# Editing a minibinder against a Sphingomonas phage tail assembly protein

The target, a phage tail assembly protein from Sphingomonas or possibly one domain of it: MTEAKNTETITLEEDAATEDGQVLLPKGTVITLRRPRGGALRGANLGGLVRMEYDQIAMVAPRITTPPLVPHIFAALDPADVTQIAGEIANFLLTSAAREALFQRG

The starting minibinder: MSEQARRAIRNAALAYLFGRSDRLEEILTRMLRRNPEAIREVRELAEEARPDSRAARSLLRILDRIERESQ

This is the structural model for those sequences.
Amino acid sequence: MTEAKNTETITLEEDAATEDGQVLLPKGTVITLRRPRGGALRGANLGGLVRMEYDQIAMVAPRITTPPLVPHIFAALDPADVTQIAGEIANFLLTSAAREALFQRG
Amino acid sequence: MSEQARRAIRNAALAYLFGRSDRLEEILTRMLRRNPEAIREVRELAEEARPDSRAARSLLRILDRIERESQ
Repeated sequence: MTEAKNTETITLEEDAATEDGQVLLPKGTVITLRRPRGGALRGANLGGLVRMEYDQIAMVAPRITTPPLVPHIFAALDPADVTQIAGEIANFLLTSAAREALFQRG
Repeated sequence: MSEQARRAIRNAALAYLFGRSDRLEEILTRMLRRNPEAIREVRELAEEARPDSRAARSLLRILDRIERESQ
């Protein structure tokens, strides 16, 4: 099956750890992100996702990641890793939304 | 600079070009200050945007500012 890329990966650059130092996911863990479809976007604000707004990214990331970045794990991520995840989500949406809204009418 | 960091910068620059915001400007500025070698790539990306893009012009001004501050 040949189609636009449906997954991306990031490698955690820092441990995902609680404030008291418990490591939930170690540095070096590979996170696979799947291109979000309508169900994964339920309740989310697309503009907020494209602008990489934290609360929107935190809502969607658990739905599209392997291992799933469930809320207490997502809250433990280093800000640099959150930024990388947010950028990949925004990138999935910009490519699809821009073409459908601005260029592709079929 | 790692390839992952390069990709993160490109993703933020593309998001900025689609829908400018103060938050994306802040994110990009921090990333480019830490990784000034990426400025050229972001500039090339902005120059590939359509000629009348206000976001591209704004991004080019951000890059010029960062380069001035580093001199």

All structures and binding changes below are a model's predictions, not measurements.

## The Arg51–Met52 loop and the first binder helix

The opening round put lysine in place of binder Leu24, which packed against target Arg51 and Met52. For this binder, the edit was predicted to hinder binding severely, so the starting design remained the parent, the best so far. The model could not place the variant reliably. Lysine presumably spoiled a hydrophobic contact while bringing positive charge near Arg51.

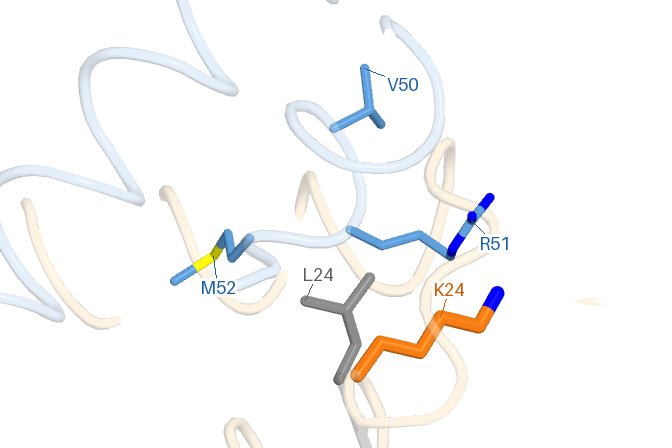
Lysine in place of Leu24, overlaid on the parent's pose near Val50, Arg51 and Met52, with the old side chain gray, the new orange and target residues blue. The close-ups each come from a single predicted structure, whose polar contacts are dashed; only those that persist from model to model count as bonds in the text.

Next came asparagine in place of binder Gln4, which lay against target Ile10, Thr11 and Gln84 and hydrogen-bonded to Glu13, Gln84 and the Thr11 backbone. Here the edit lowered predicted binding and was dropped. Asparagine kept only the Glu13 bond and the Gln84 packing. One methylene shorter, it probably could not reach the target's strand.

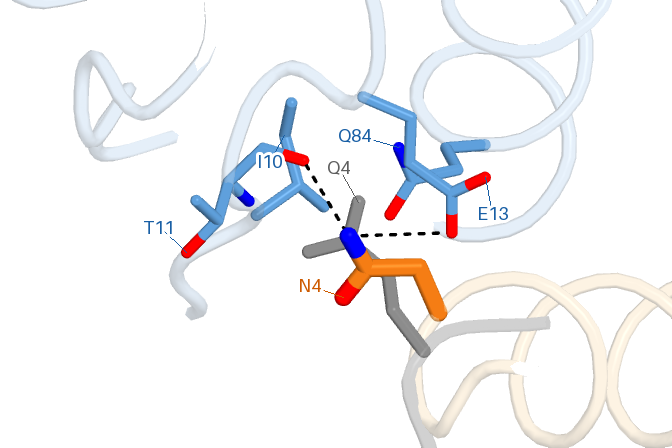
Asparagine in place of Gln4, with target Ile10, Thr11, Glu13 and Gln84.

Round three combined glutamate in place of binder Asn11, isoleucine in place of Phe18 and arginine in place of Ser21. Asn11 had touched target Gly87 and Asn91 and hydrogen-bonded to Glu88; Phe18 had covered Val50, Leu94 and Ala98; Ser21 had met Arg51. By the model's reckoning, the variant was a far weaker binder than the parent, and it was discarded. No dependable pose emerged. Like charges near Glu88 and Arg51 may have repelled, but no single edit could be blamed.

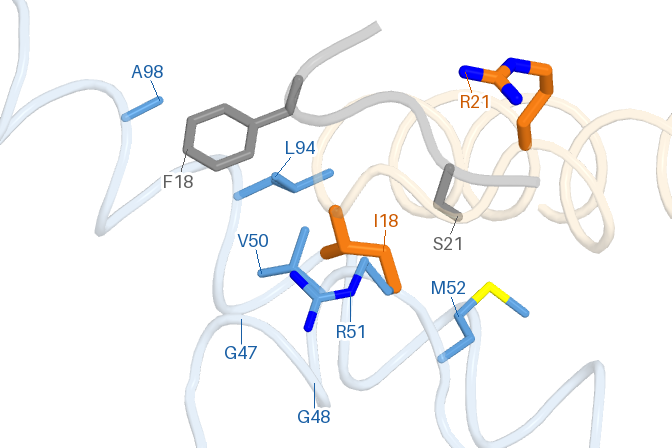
Isoleucine in place of Phe18 and arginine in place of Ser21, overlaid on the parent's pose near target Val50, Arg51, Leu94 and Ala98.

Round four put asparagine in place of binder Arg23, which only grazed target Arg51 and Met52. The substitution greatly enhanced predicted affinity and was carried forward. Asn23 hydrogen-bonded to the backbone of both residues, and binder Ala12 now reached Met52. The short, neutral amide apparently suited the loop's exposed backbone, and may also have relieved repulsion from Arg51.

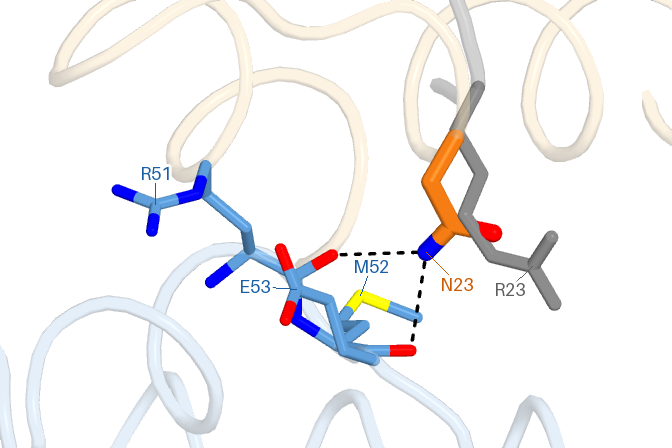
Asparagine in place of Arg23, with target Arg51, Met52 and Glu53.

Threonine then went in place of binder Leu14, which rested on target Phe103. The modelled variant probably bound about as strongly, and the parent stayed. Thr14 merely brushed target Leu94, Arg99 and Leu102, suggesting that the leucine's packing had contributed little.

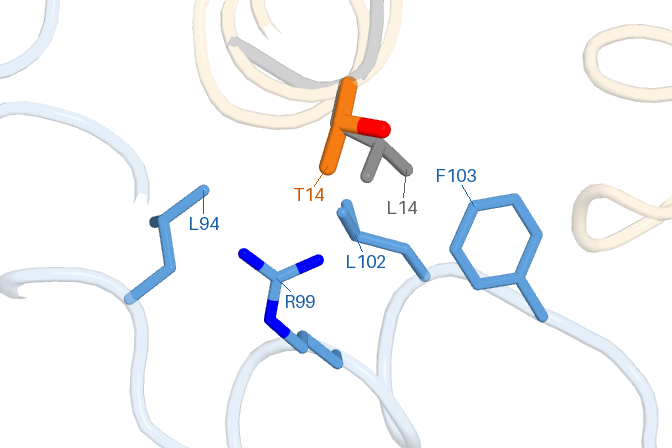
Threonine in place of Leu14, with target Leu94, Arg99, Leu102 and Phe103.

Round six put proline in place of binder Leu24, still packed against target Arg51 and Met52. For this binder, proline was predicted to hinder binding badly and was rejected. Again no pose was convincing. Proline may have distorted the second helix, but losing the leucine's hydrophobic bulk would explain both results at this position.

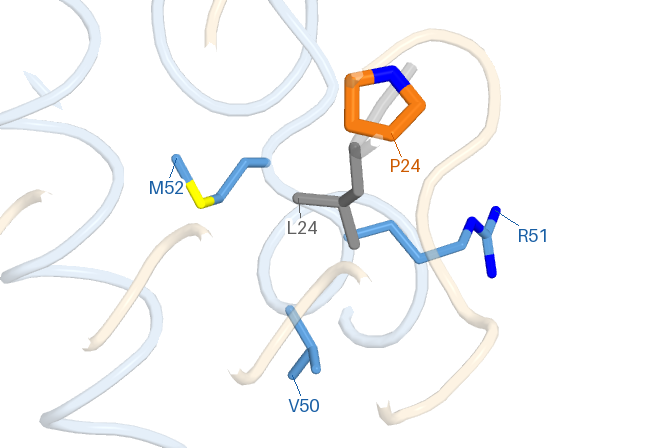
Proline in place of Leu24, with target Val50, Arg51 and Met52.

## The acidic patches and the target's long helix

Round seven put arginine in place of binder Ala5, which had no lasting target contact. Here the edit raised predicted binding and joined the parent. Arg5 lay against target Glu13 and formed a salt bridge, while binder Gln4 gave up its hydrogen bond to that residue. The charged pair evidently more than repaid the loss.

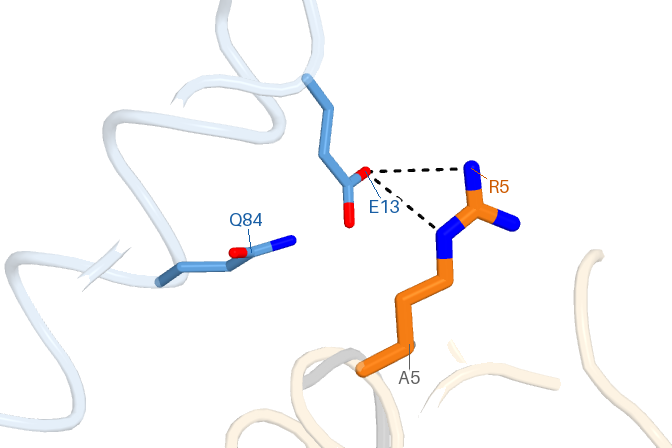
Arginine in place of Ala5, with target Glu13 and Gln84.

Arginine was next tried in place of binder Glu48, which leaned on target Phe103 from the third helix. By the model's reckoning, the variant was about as good a binder as the parent, which was retained. Arg48 only skimmed target Phe103 and Arg105, so charge seemed to matter little there.

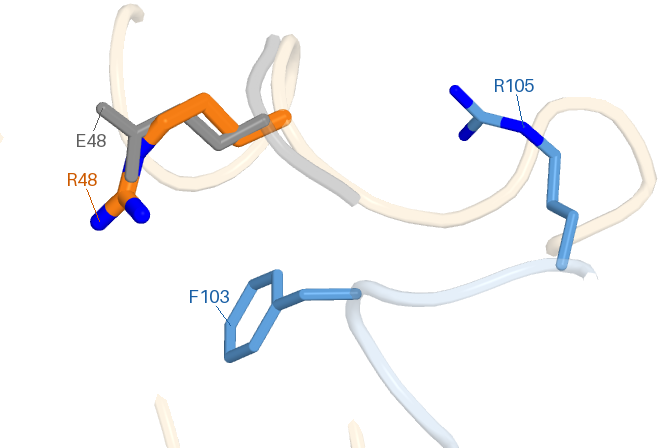
Arginine in place of Glu48, with target Phe103 and Arg105.

Round nine put isoleucine in place of binder Asn11, which touched target Gly87 and Asn91 and hydrogen-bonded to Glu88. The substitution was neutral with respect to predicted affinity and was not kept. Ile11 preserved the packing without the hydrogen bond, suggesting that fitting against the helix mattered more than polarity.

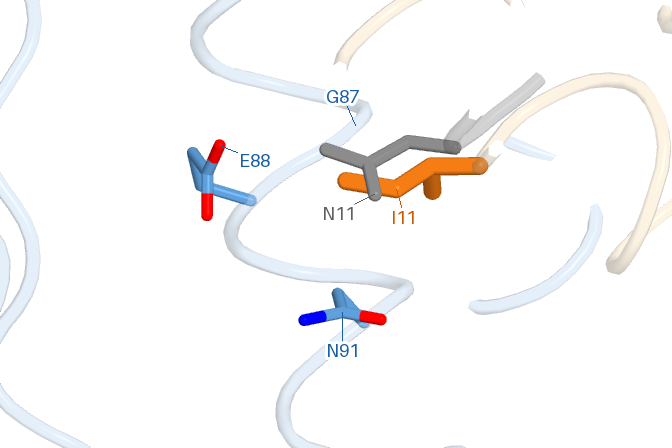
Isoleucine in place of Asn11, with target Gly87, Glu88 and Asn91.

Round ten combined tyrosine in place of binder Gln4, histidine in place of Arg10 and tryptophan in place of Ser21. Gln4 had engaged target Ile10, Thr11 and Gln84, Ser21 had touched Arg51, and Arg10 had no regular partner. The modelled variant probably bound far less strongly and was set aside. Its placement was uncertain. Large rings may have crowded positions 4 and 21, though the effects could not be separated.

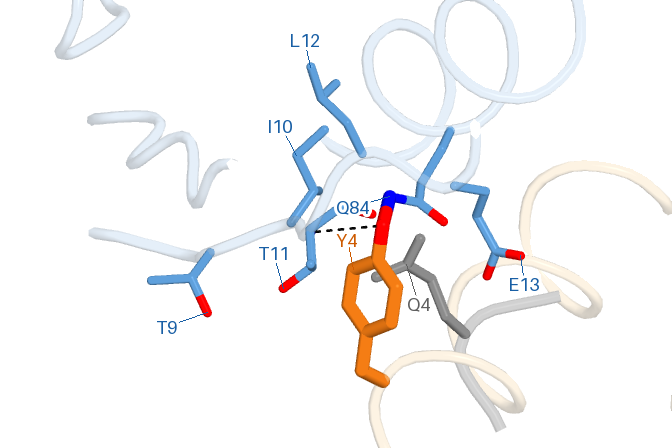
Tyrosine in place of Gln4, with target Ile10, Thr11, Glu13 and Gln84.

Round eleven brought isoleucine in place of binder Asn11, tryptophan in place of Arg30 and alanine in place of Leu63. Asn11 had its earlier contacts, Arg30 scarcely reached target Thr83, and Leu63 lay off the interface. For this binder, the combination was predicted to help binding, and all three edits were carried forward. Trp30 spread over target Pro79, Ala80 and Thr83, while binder Met31 lost its Thr83 contact. Ile11 packed on target Gly87 and Asn91, and Ala63 made no steady contact. Since isoleucine alone had been neutral, the broad indole covering small side chains was the likeliest explanation, but it was never tested alone.

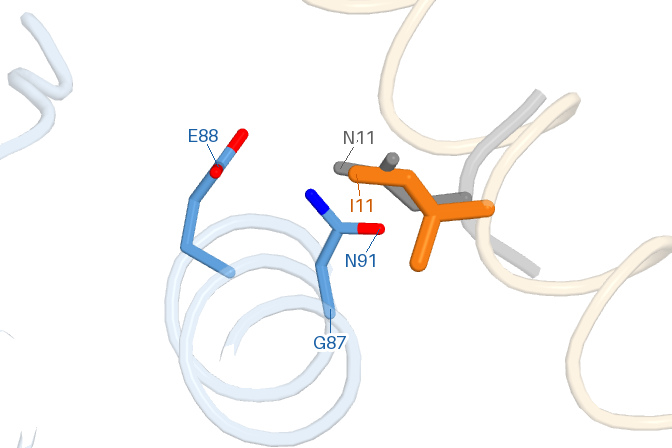
Isoleucine in place of Asn11, with target Gly87, Glu88 and Asn91.

## The surface around Leu94, Phe103 and Gln84

Arginine was tried again in place of binder Glu48, which now packed on target Phe103 and made a backbone hydrogen bond with Arg105. Here the edit kept predicted binding steady and was left out. Arg48 retained the packing but not the bond, and binder Phe18 slipped off target Val50. Either long side chain could apparently lie against the ring.

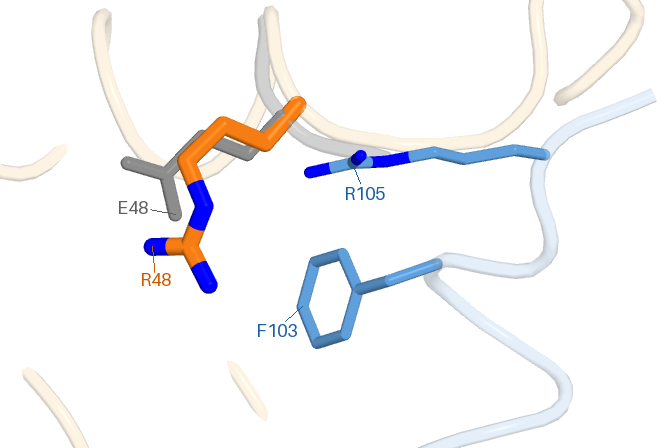
Arginine in place of Glu48, with target Phe103 and Arg105.

Round thirteen put isoleucine in place of binder Leu14, by then nestled against target Leu94, Arg99 and Phe103. By the model's reckoning, this variant matched the parent, which stood. Ile14 traded those contacts for one with target Met1. As with threonine, the site seemed undemanding.

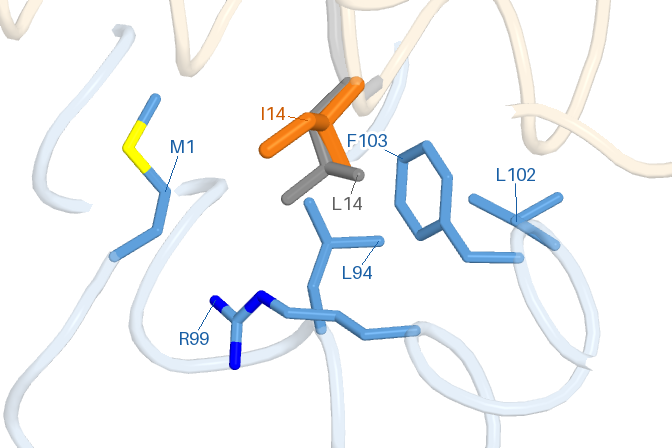
Isoleucine in place of Leu14, with target Met1, Leu94, Arg99 and Phe103.

Alanine then went in place of binder Phe18, which covered target Val50, Leu94 and Ala98. The substitution left predicted affinity essentially unchanged and was not adopted. Ala18 touched only target Leu102. The contacts did not explain why losing the ring cost so little.

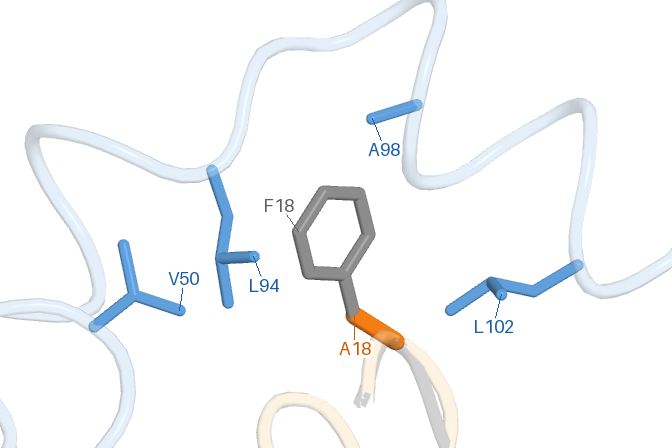
Alanine in place of Phe18, with target Val50, Leu94, Ala98 and Leu102.

Round fifteen put isoleucine in place of binder Leu45, another neighbor of target Phe103. The modelled variant probably bound just as strongly, so leucine stayed. Ile45 made the same contact, as one might expect of an equally hydrophobic isomer.

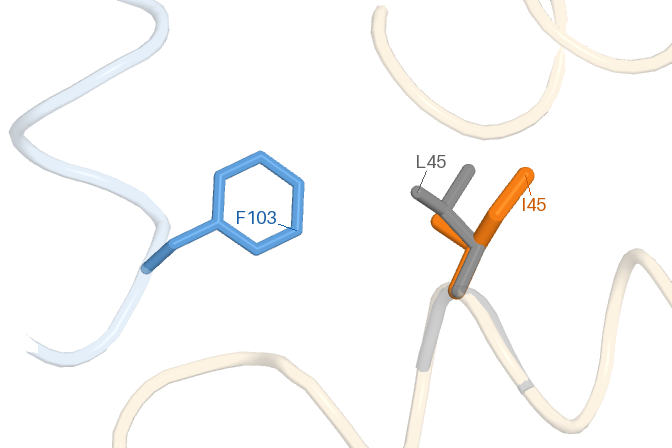
Isoleucine in place of Leu45, with target Phe103.

Threonine was then tried in place of binder Ala8, which sat against target Gln84. For this binder, the edit was predicted to be binding-neutral and was not retained. Thr8 touched target Thr83 as well as Gln84, and binder Met31 regained Thr83, but Phe18 lost target Val50. These small shifts may have cancelled.

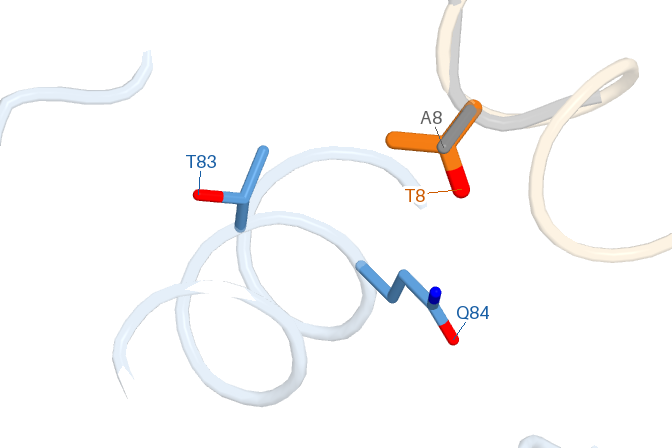
Threonine in place of Ala8, with target Thr83 and Gln84.

## What the target wants from a binder

The best design came from round eleven and carried Arg5, Ile11, Asn23, Trp30 and Ala63. It had a confidently modelled interface and far stronger predicted binding than the start.

Its sequence: MSEQRRRAIRIAALAYLFGRSDNLEEILTWMLRRNPEAIREVRELAEEARPDSRAARSLLRIADRIERESQ

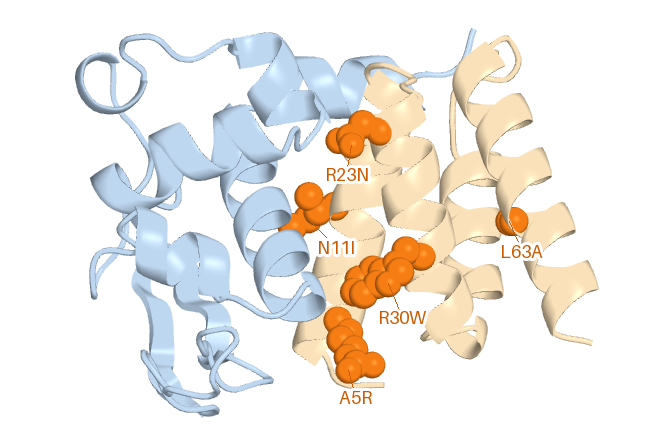
The final complex, with the target pale blue, the binder pale orange and side chains differing from the start as orange spheres.

The predictions favored, above all, a close fit to the target's Arg51–Met52 loop: a short amide at binder position 23 to bond with the backbone, and leucine at 24 for packing. On the first binder helix, they favored glutamine at 4 to reach target Thr11 and Gln84, and arginine at 5 to pair with Glu13. Binder Arg7 bridged target Glu8 and Glu88 but was never varied. Tryptophan at binder position 30, over target Pro79, Ala80 and Thr83, was favored only as part of a combination.

Binder positions 8, 11, 14, 18, 45 and 48 tolerated the single edits tried, so the hydrophobic contacts around target Leu94 and Phe103 seemed less decisive than they looked. The predictions argued against lysine or proline at binder position 24 and a shortened side chain at 4. Bulky replacements for binder Ser21 were also suspect, though they appeared only alongside other edits.